# An antibody Fv on the helical face of an HMA domain

The binder, an antibody Fv, covers two helices and the adjoining loops of an HMA domain-containing protein from Bifidobacteriaceae. This surface mixes charged side chains with small nonpolar ones. All structures and binding outcomes here are computed predictions, not measured results.

Target: MNTATLKLDTLTCPSCMLKIEAAARNVPGVDQDTVHVSFANSKVTFRFDEDLTDAQTVAHAIEKVGYPVLSTRTAAQR

Starting Fv: VH: EVQLLESGGGLVRPGGSLRLSCAASEFTLSSYRMVWVRQAPGKGLEWVSAILQSSGYTYYADSVKSRFTISRDNSKNTLYLQMNSLRAEDTAVYYCARSVYKRGFPFDLWGRGTLVTVSS VL: QSVLTQPPSVSAAPGQKVAVSCSGSSSNIGLLIVSWYQQLPGTAPKLLIYDNKRASSGIPDRFSGSKSGTSATLGITGLQTGDEADYYCGTFDLSLDAEVFGGGTRLTVL

Predicted structure:
């Protein structure tokens, strides 16, 4: 599995975190328990199976629910 | 003024093709998610397709998938809908709309619509 | 058939109030923001409400939105004949991976 970090446009409401989490967890290949939204830093981190998905696919899912993603970063885990 | 203006509607036979245009005024189209929404005569609203802001990623309603293509030309600040293999059930007024920048999905700016009639 | 269910019509007298319901599911209204659109006869839709707030200061404060569980409600008080229109709820559906609208509700002011 790889780790991804998505930088979002500034979050202005705590309830946005739940919607972003739901969108990310809905993507097949995302390890749902690892999805973390940092309100203060406007970032999303998660682990994913690189055979099933990628950081860009999760970024699109988050954007579809109304939260722009400014950048994506992926790091290999093992 | 900030507005959207659709064009390119008309009468077309089943199996035919048509390209709709939507010109944006006084805002940068690529900074917003843009959508096409249609309304068959006497019926409700039906979402057709969307193109995401910066990335340009596209997605479609199942009813039009593989037949319709949404695109944009940022140099002309114009959104397009290429419609192929048209069917009678594609007859509708087609609206382009702008999604509010972040905070959900609402379509805060709509064009006046352009009518597409698919008839033998 | 609409993913989001609205009554086909509602009516009330001038000055009265109405509620327009929108029933969805945990894959849409239960998780995501709901918007409301007004479509006056012969015109394009207009955004009224999103995230339970009026879309702009030009929208009278007698329009309101709320949601509870998997249902959303548009409230209109002090009804005027100019409020006669079709009203649509809309949101994204995670299971369908699609934008969805309700079937629309026609408001008549009698």
């Amino acid at each position: 599995m790889n780790t991804a970090t998505l930088k979002l446009d500034t979050l202005t409401c705590p309830s946005c975190m739940l919607k972003i989490e739901a969108a990310a967890r809905n993507v097949p290949g995302v390890d749902q328990d690892t999805v973390h939204v940092s309100f203060a830093n406007s970032k999303v981190t998660f682990r994913f199976d690189e055979d099933l998905t990628d950081a860009q696919t999760v970024a699109h899912a988050i954007e579809k629910v109304g939260y722009p993603v400014l950048s994506t970063r992926t790091a290999a885990q093992r | 003024e900030v507005q959207l203006l659709e064009s390119g509607g008309g009468l077309v036979r089943p199996g035919g093709s048509l390209r709709l245009s939507c010109a944006a005024s006084e805002f940068t189209l690529s900074s917003y998610r843009m959508v096409w929404v249609r309304q068959a005569p006497g019926k409700g609203l039906e979402w057709v397709s969307a193109i995401l802001q910066s990335s340009g990623y596209t997605y479609y309603a199942d009813s039009v998938k593989s037949r319709f293509t949404i695109s944009r030309d940022n140099s002309k600040n114009t959104l397009y809908l290429q419609m192929n293999s048209l069917r009678a059930e594609d007859t509708a007024v087609y609206y382009c709309a702008r999604s509010v920048y972040k905070r959900g999905f609402p379509f805060d700016l709509w064009g006046r619509g352009t009518l597409v009639t698919v008839s033998s | 058939q609409s993913v989001l269910t609205q009554p086909p019509s509602v009516s009330a007298a001038p000055g009265q109030k109405v509620a327009v319901s929108c029933s969805g599911s945990s894959s849409n209204i239960g998780l995501l923001i709901v918007s409301w659109y007004q479509q006056l006869p012969g015109t394009a839709p207009k955004l009224l409400i999103y995230d339970n707030k009026r879309a702009s200061s030009g929208i009278p404060d007698r329009f309101s939105g709320s949601k509870s569980g998997t249902s959303a409600t548009l409230g209109i008080t002090g009804l005027q004949t100019g409020d006669e229109a079709d009203y649509y709820c809309g949101t994204f559906d995670l299971s369908l991976d699609a934008e969805v609208f309700g079937g629309g509700t026609r408001l008549t002011v009698l």

Numbering is sequential along each chain. Binder residues are marked heavy or light, and unmarked residues belong to the target. Each mutant is compared with the parent sequence, the best design up to that point.

## CDR-H2 and CDR-H3

The first mutant is heavy Y57N/K102V. The tyrosine lies against H60 and K64, and the lysine forms a salt bridge with D9. The calculation strongly disfavors the pair and finds no reliable pose. Losing the ring, the charge pair or both could be responsible.

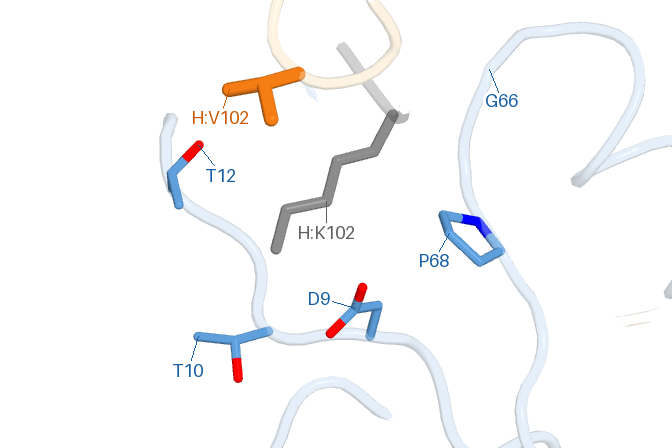
Heavy K102V near D9, T12 and P68, with the old side chain gray, the new one orange and target residues blue. These views use one predicted model apiece and draw its polar contacts as dashes; the text counts only contacts that most of the models share.

Heavy S55D replaces a serine that only grazes Q56, H60 and E63. The modelled interface improves, and the replacement enters the parent sequence. The aspartate hydrogen-bonds to Q56 and H60, which apparently outweighs the nearby negative charge of E63. Heavy F105 also gains contact with G66.

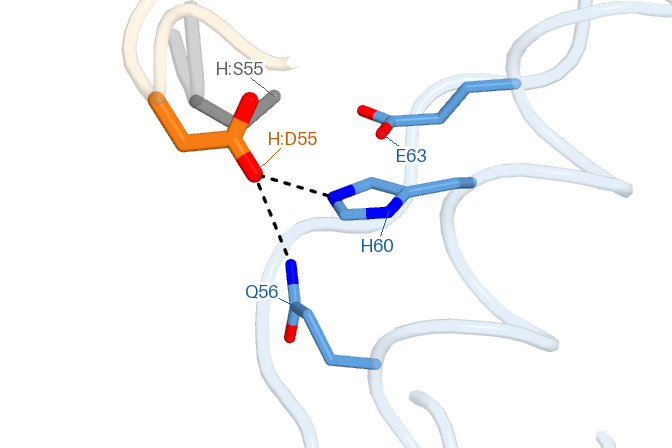
Heavy S55D with Q56, H60 and E63.

Heavy Y57F/light E99I changes a tyrosine now resting on H60 and a glutamate that brushes K64. This is a better predicted binder, and both replacements are kept. The phenylalanine contacts H60 and K64, while the isoleucine has no persistent contact. The tyrosine hydroxyl seems dispensable, but the gain cannot be assigned to either replacement.

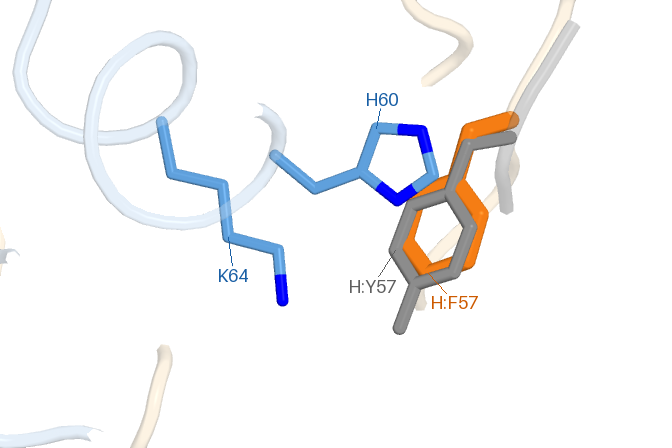
Heavy Y57F with H60 and K64.

Heavy F57I/G104V alters that same ring and a CDR-H3 glycine at the edge of G66. The modelled interaction gets much weaker, with no dependable pose. Isoleucine may be a poor substitute for a flat ring, or valine may crowd the loop.

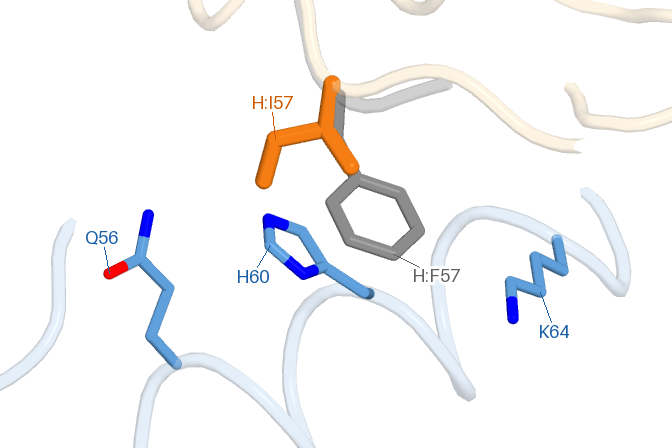
Heavy F57I laid onto the parent's pose, with Q56, H60 and K64.

## Around K19 and K64

In heavy Q53F/light I33V, the glutamine lightly touches E63 and P68, and the isoleucine packs against K19. Predicted binding is essentially unchanged, so the parent sequence stays. The new ring reaches P68 and the valine still meets K19, for no net benefit.

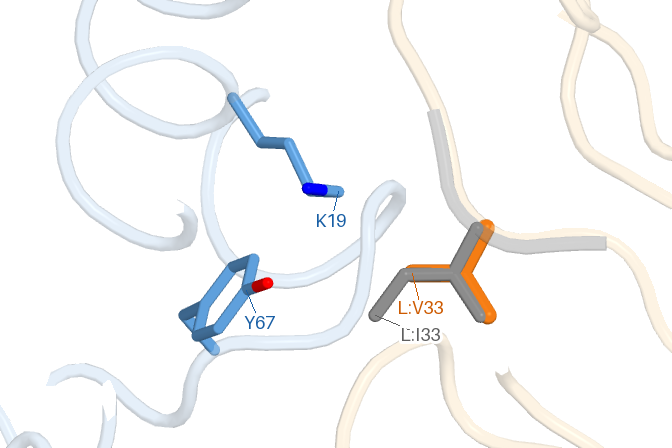
Light I33V with K19 and Y67.

Heavy R33K/L52I changes an arginine hydrogen-bonded to the K64 backbone and a leucine lying across H60 and E63. Conservative as it is, the pair is predicted to impair binding. The lysine only skims E63 and K64, the isoleucine loses H60, and heavy F105 leaves G66. Reach and shape probably matter here beyond charge or hydrophobicity.

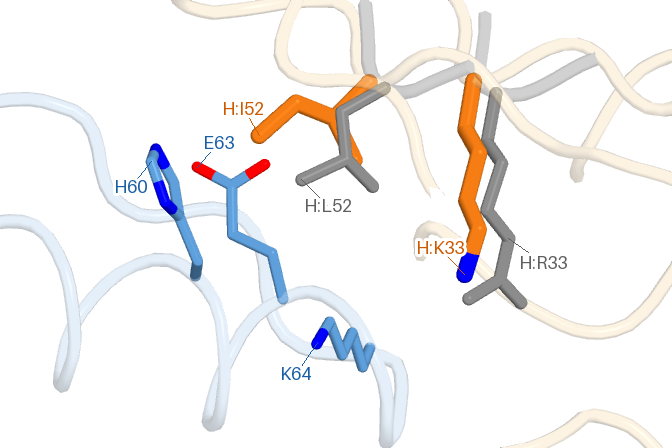
Heavy R33K/L52I with H60, E63 and K64.

Heavy Y59F/light F92M involves two rings that press on K64, the light-chain one also covering V65. The result is a far poorer predicted binder. Both new side chains keep the same partners, so the contacts do not explain the loss.

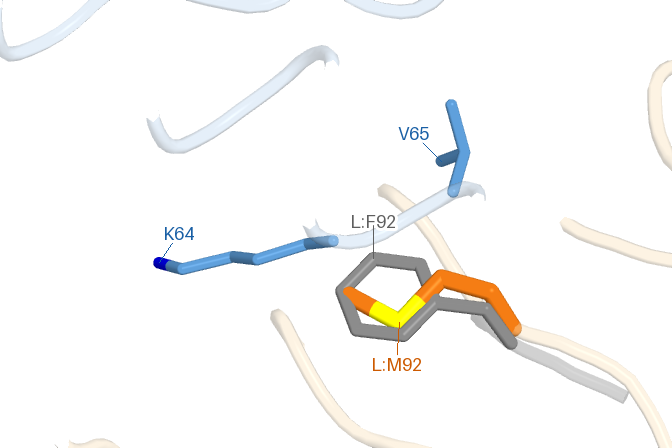
Light F92M with K64 and V65.

Light I33A trims the isoleucine beside K19. The calculation rates it level with the parent sequence, and it is not adopted. Alanine still touches K19, and heavy Y101 picks up G66. Bulk appears unnecessary at light position 33.

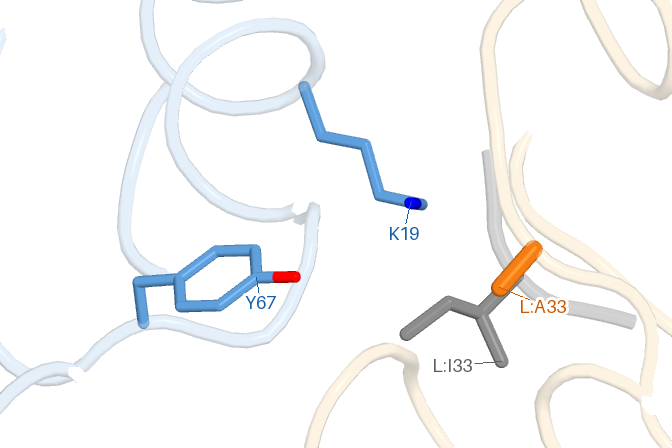
Light I33A with K19 and Y67.

Heavy F57Y/F105E restores the hydroxyl to the ring on H60 and K64 and replaces the phenylalanine touching G66. The modelled interaction is about as strong as before, and neither replacement is kept. The tyrosine holds both contacts, while the glutamate makes no lasting one. A new backbone hydrogen bond between heavy G104 and G66 may compensate.

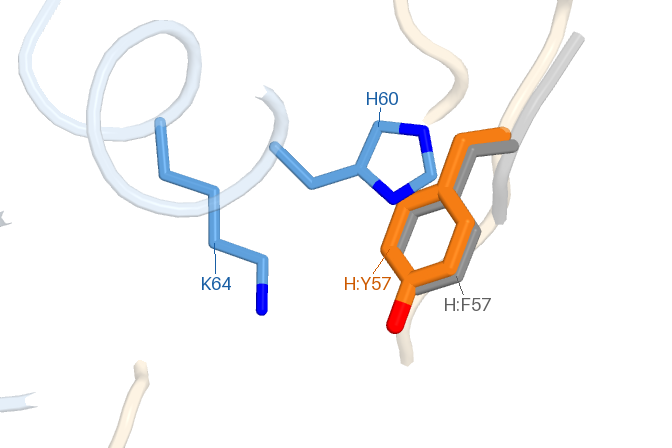
Heavy F57Y with H60 and K64.

Light L32I swaps a leucine that spans K19 and V65 for its isomer. The modelled interface deteriorates. Isoleucine keeps V65 but loses K19, and heavy F105 slips off G66. Branching closer to the backbone probably fits this site less well.

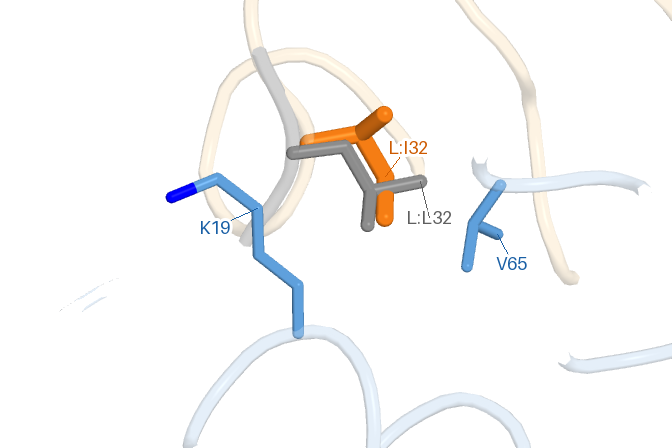
Light L32I with K19 and V65.

## CDR-H3 and its light-chain neighbors

Heavy F107R/light I33A combines the earlier trim beside K19 with replacement of a phenylalanine that has no stable target contact. This mutant is favored by the calculation and becomes the parent sequence. Alanine stays on K19, which gains a salt bridge to light D51. Contacts are lost between heavy Y101 and P68, heavy F105 and G66, and light L94 and A23. Since light I33A alone was neutral, the arginine seems to contribute, perhaps in concert with it. Lacking a steady target contact itself, it presumably acts indirectly.

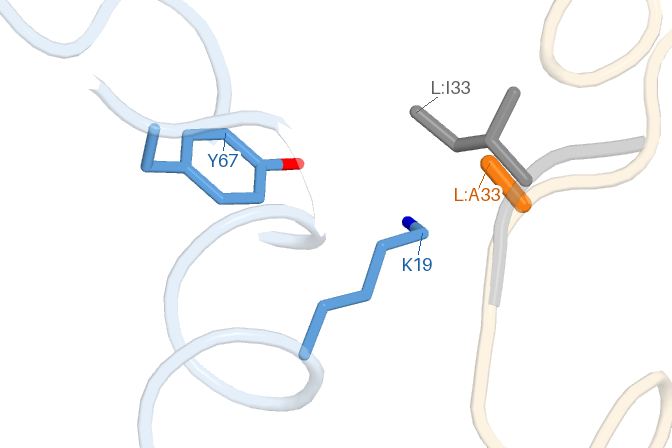
Light I33A with K19 and Y67.

Heavy D108P changes the next residue, which also has no regular contact with the target. Predicted binding hardly moves, and the parent sequence stands. Proline likewise stays clear of the target, and the loop apparently tolerates it.

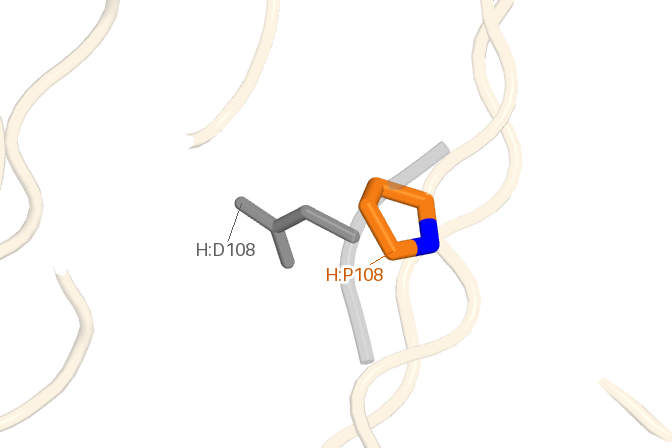
Heavy D108P, with no target residue near enough to draw.

Heavy Y101Q/light D97Y replaces a ring on G66 and an aspartate salt-bridged to K64. The modelled interface deteriorates sharply, leaving no trustworthy pose. Tyrosine cannot balance the charge of K64, a plausible cause, though the lost heavy-chain ring may matter too.

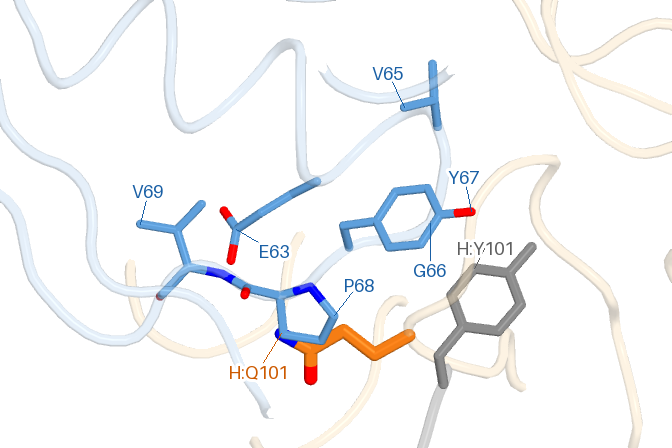
Heavy Y101Q laid onto the parent's pose, with E63, G66, Y67 and P68.

## Along the two helices

Light L32R returns to the leucine between K19 and V65. It is predicted to impair binding severely, and no convincing pose emerges. Arginine would bring a long, positive side chain into a nonpolar contact flanked by K19 and K64, likely costing both fit and electrostatics.

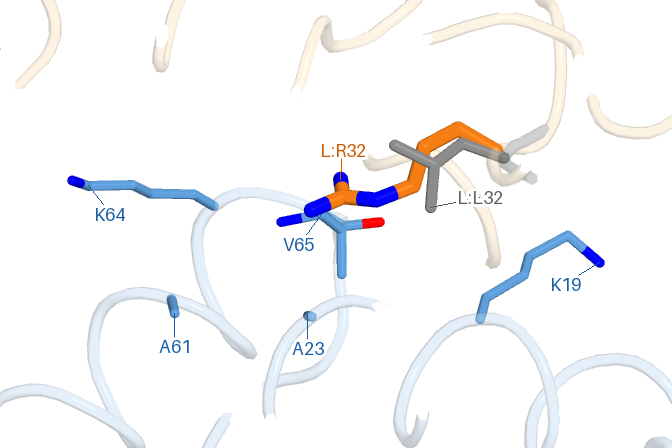
Light L32R laid onto the parent's pose, with K19, A23, K64 and V65.

Heavy L52N/light F92E changes the leucine on H60 and E63 together with the ring on K64 and V65. This is a much poorer predicted binder, without a settled pose. Both replacements put polar groups where hydrophobic packing was, and any attraction between the glutamate and K64 appears insufficient to compensate.

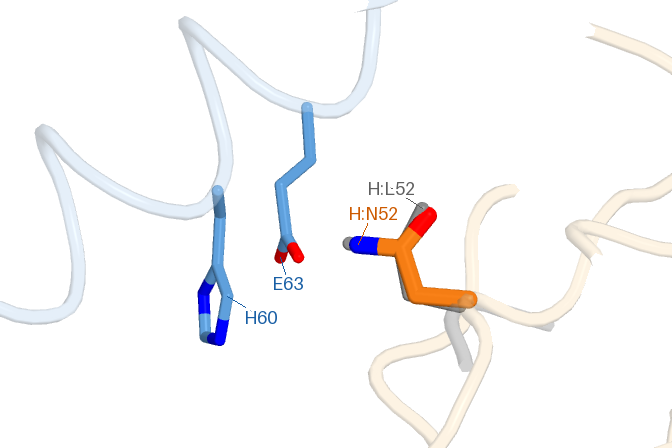
Heavy L52N laid onto the parent's pose, with H60 and E63.

In heavy S54T/light L32Q, the serine hydrogen-bonds to E63 and the leucine again bridges K19 and V65. The calculation heavily disfavors the mutant and cannot place it reliably. Given the other results at light position 32, the glutamine is the likelier cause, although the threonine is untested alone.

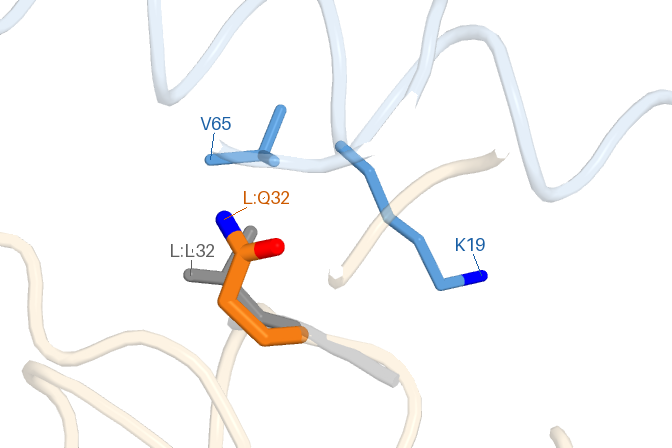
Light L32Q laid onto the parent's pose, with K19 and V65.

Light F92Q/L94R replaces the ring over K64 and V65 and a leucine that lies against A22 and N26, its backbone hydrogen-bonded to N26. The modelled interaction becomes far weaker, and the pose is uncertain. CDR-L3 probably needs nonpolar surface at one or both positions.

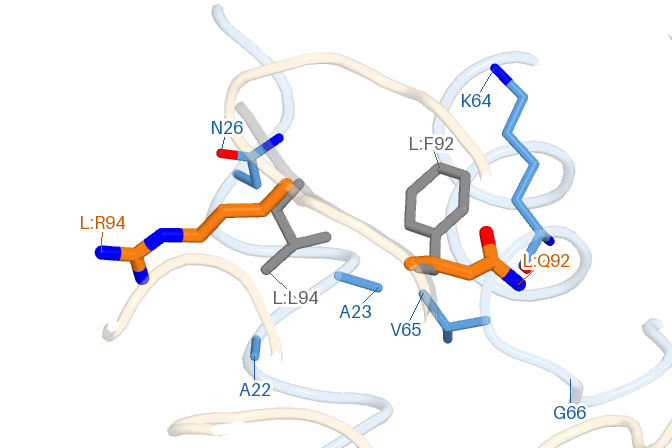
Light F92Q/L94R laid onto the parent's pose, with A22, N26, K64 and V65.

## What the target wants

The best design carries heavy S55D/Y57F/F107R and light I33A/E99I. It is a far better predicted binder than the starting Fv, and its interface is modelled with confidence.

Final Fv: VH: EVQLLESGGGLVRPGGSLRLSCAASEFTLSSYRMVWVRQAPGKGLEWVSAILQSDGFTYYADSVKSRFTISRDNSKNTLYLQMNSLRAEDTAVYYCARSVYKRGFPRDLWGRGTLVTVSS VL: QSVLTQPPSVSAAPGQKVAVSCSGSSSNIGLLAVSWYQQLPGTAPKLLIYDNKRASSGIPDRFSGSKSGTSATLGITGLQTGDEADYYCGTFDLSLDAIVFGGGTRLTVL

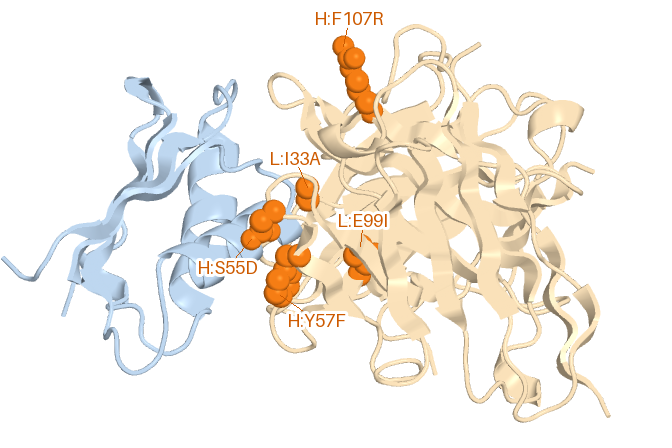
The final complex, with the target pale blue, the binder pale orange and side chains that differ from the start as orange spheres.

The predictions favor a hydrophobic center over K64 and V65, ringed by polar partners. Leucine at light position 32 has the most direct support, since both isoleucine and arginine are disfavored there. Evidence from paired replacements also supports keeping light F92 and L94, heavy L52 and Y59, and an aromatic ring at heavy position 57 against H60. In the model, light D97 pairs with the charge of K64 while heavy R33 holds its backbone.

At the rim, the calculations favor aspartate at heavy position 55, hydrogen-bonded to Q56 and H60. In the final model, heavy S54 bonds to E63, the backbone of heavy R103 bonds to T12, and light D51 pairs with K19. Alanine suffices at light position 33, and alongside it arginine is favored at heavy position 107.

The predictions argue against polar or charged side chains in the hydrophobic center, especially a positive charge between K19 and V65. They also warn against assuming that a similar side chain will fit, since even leucine and isoleucine are not interchangeable there.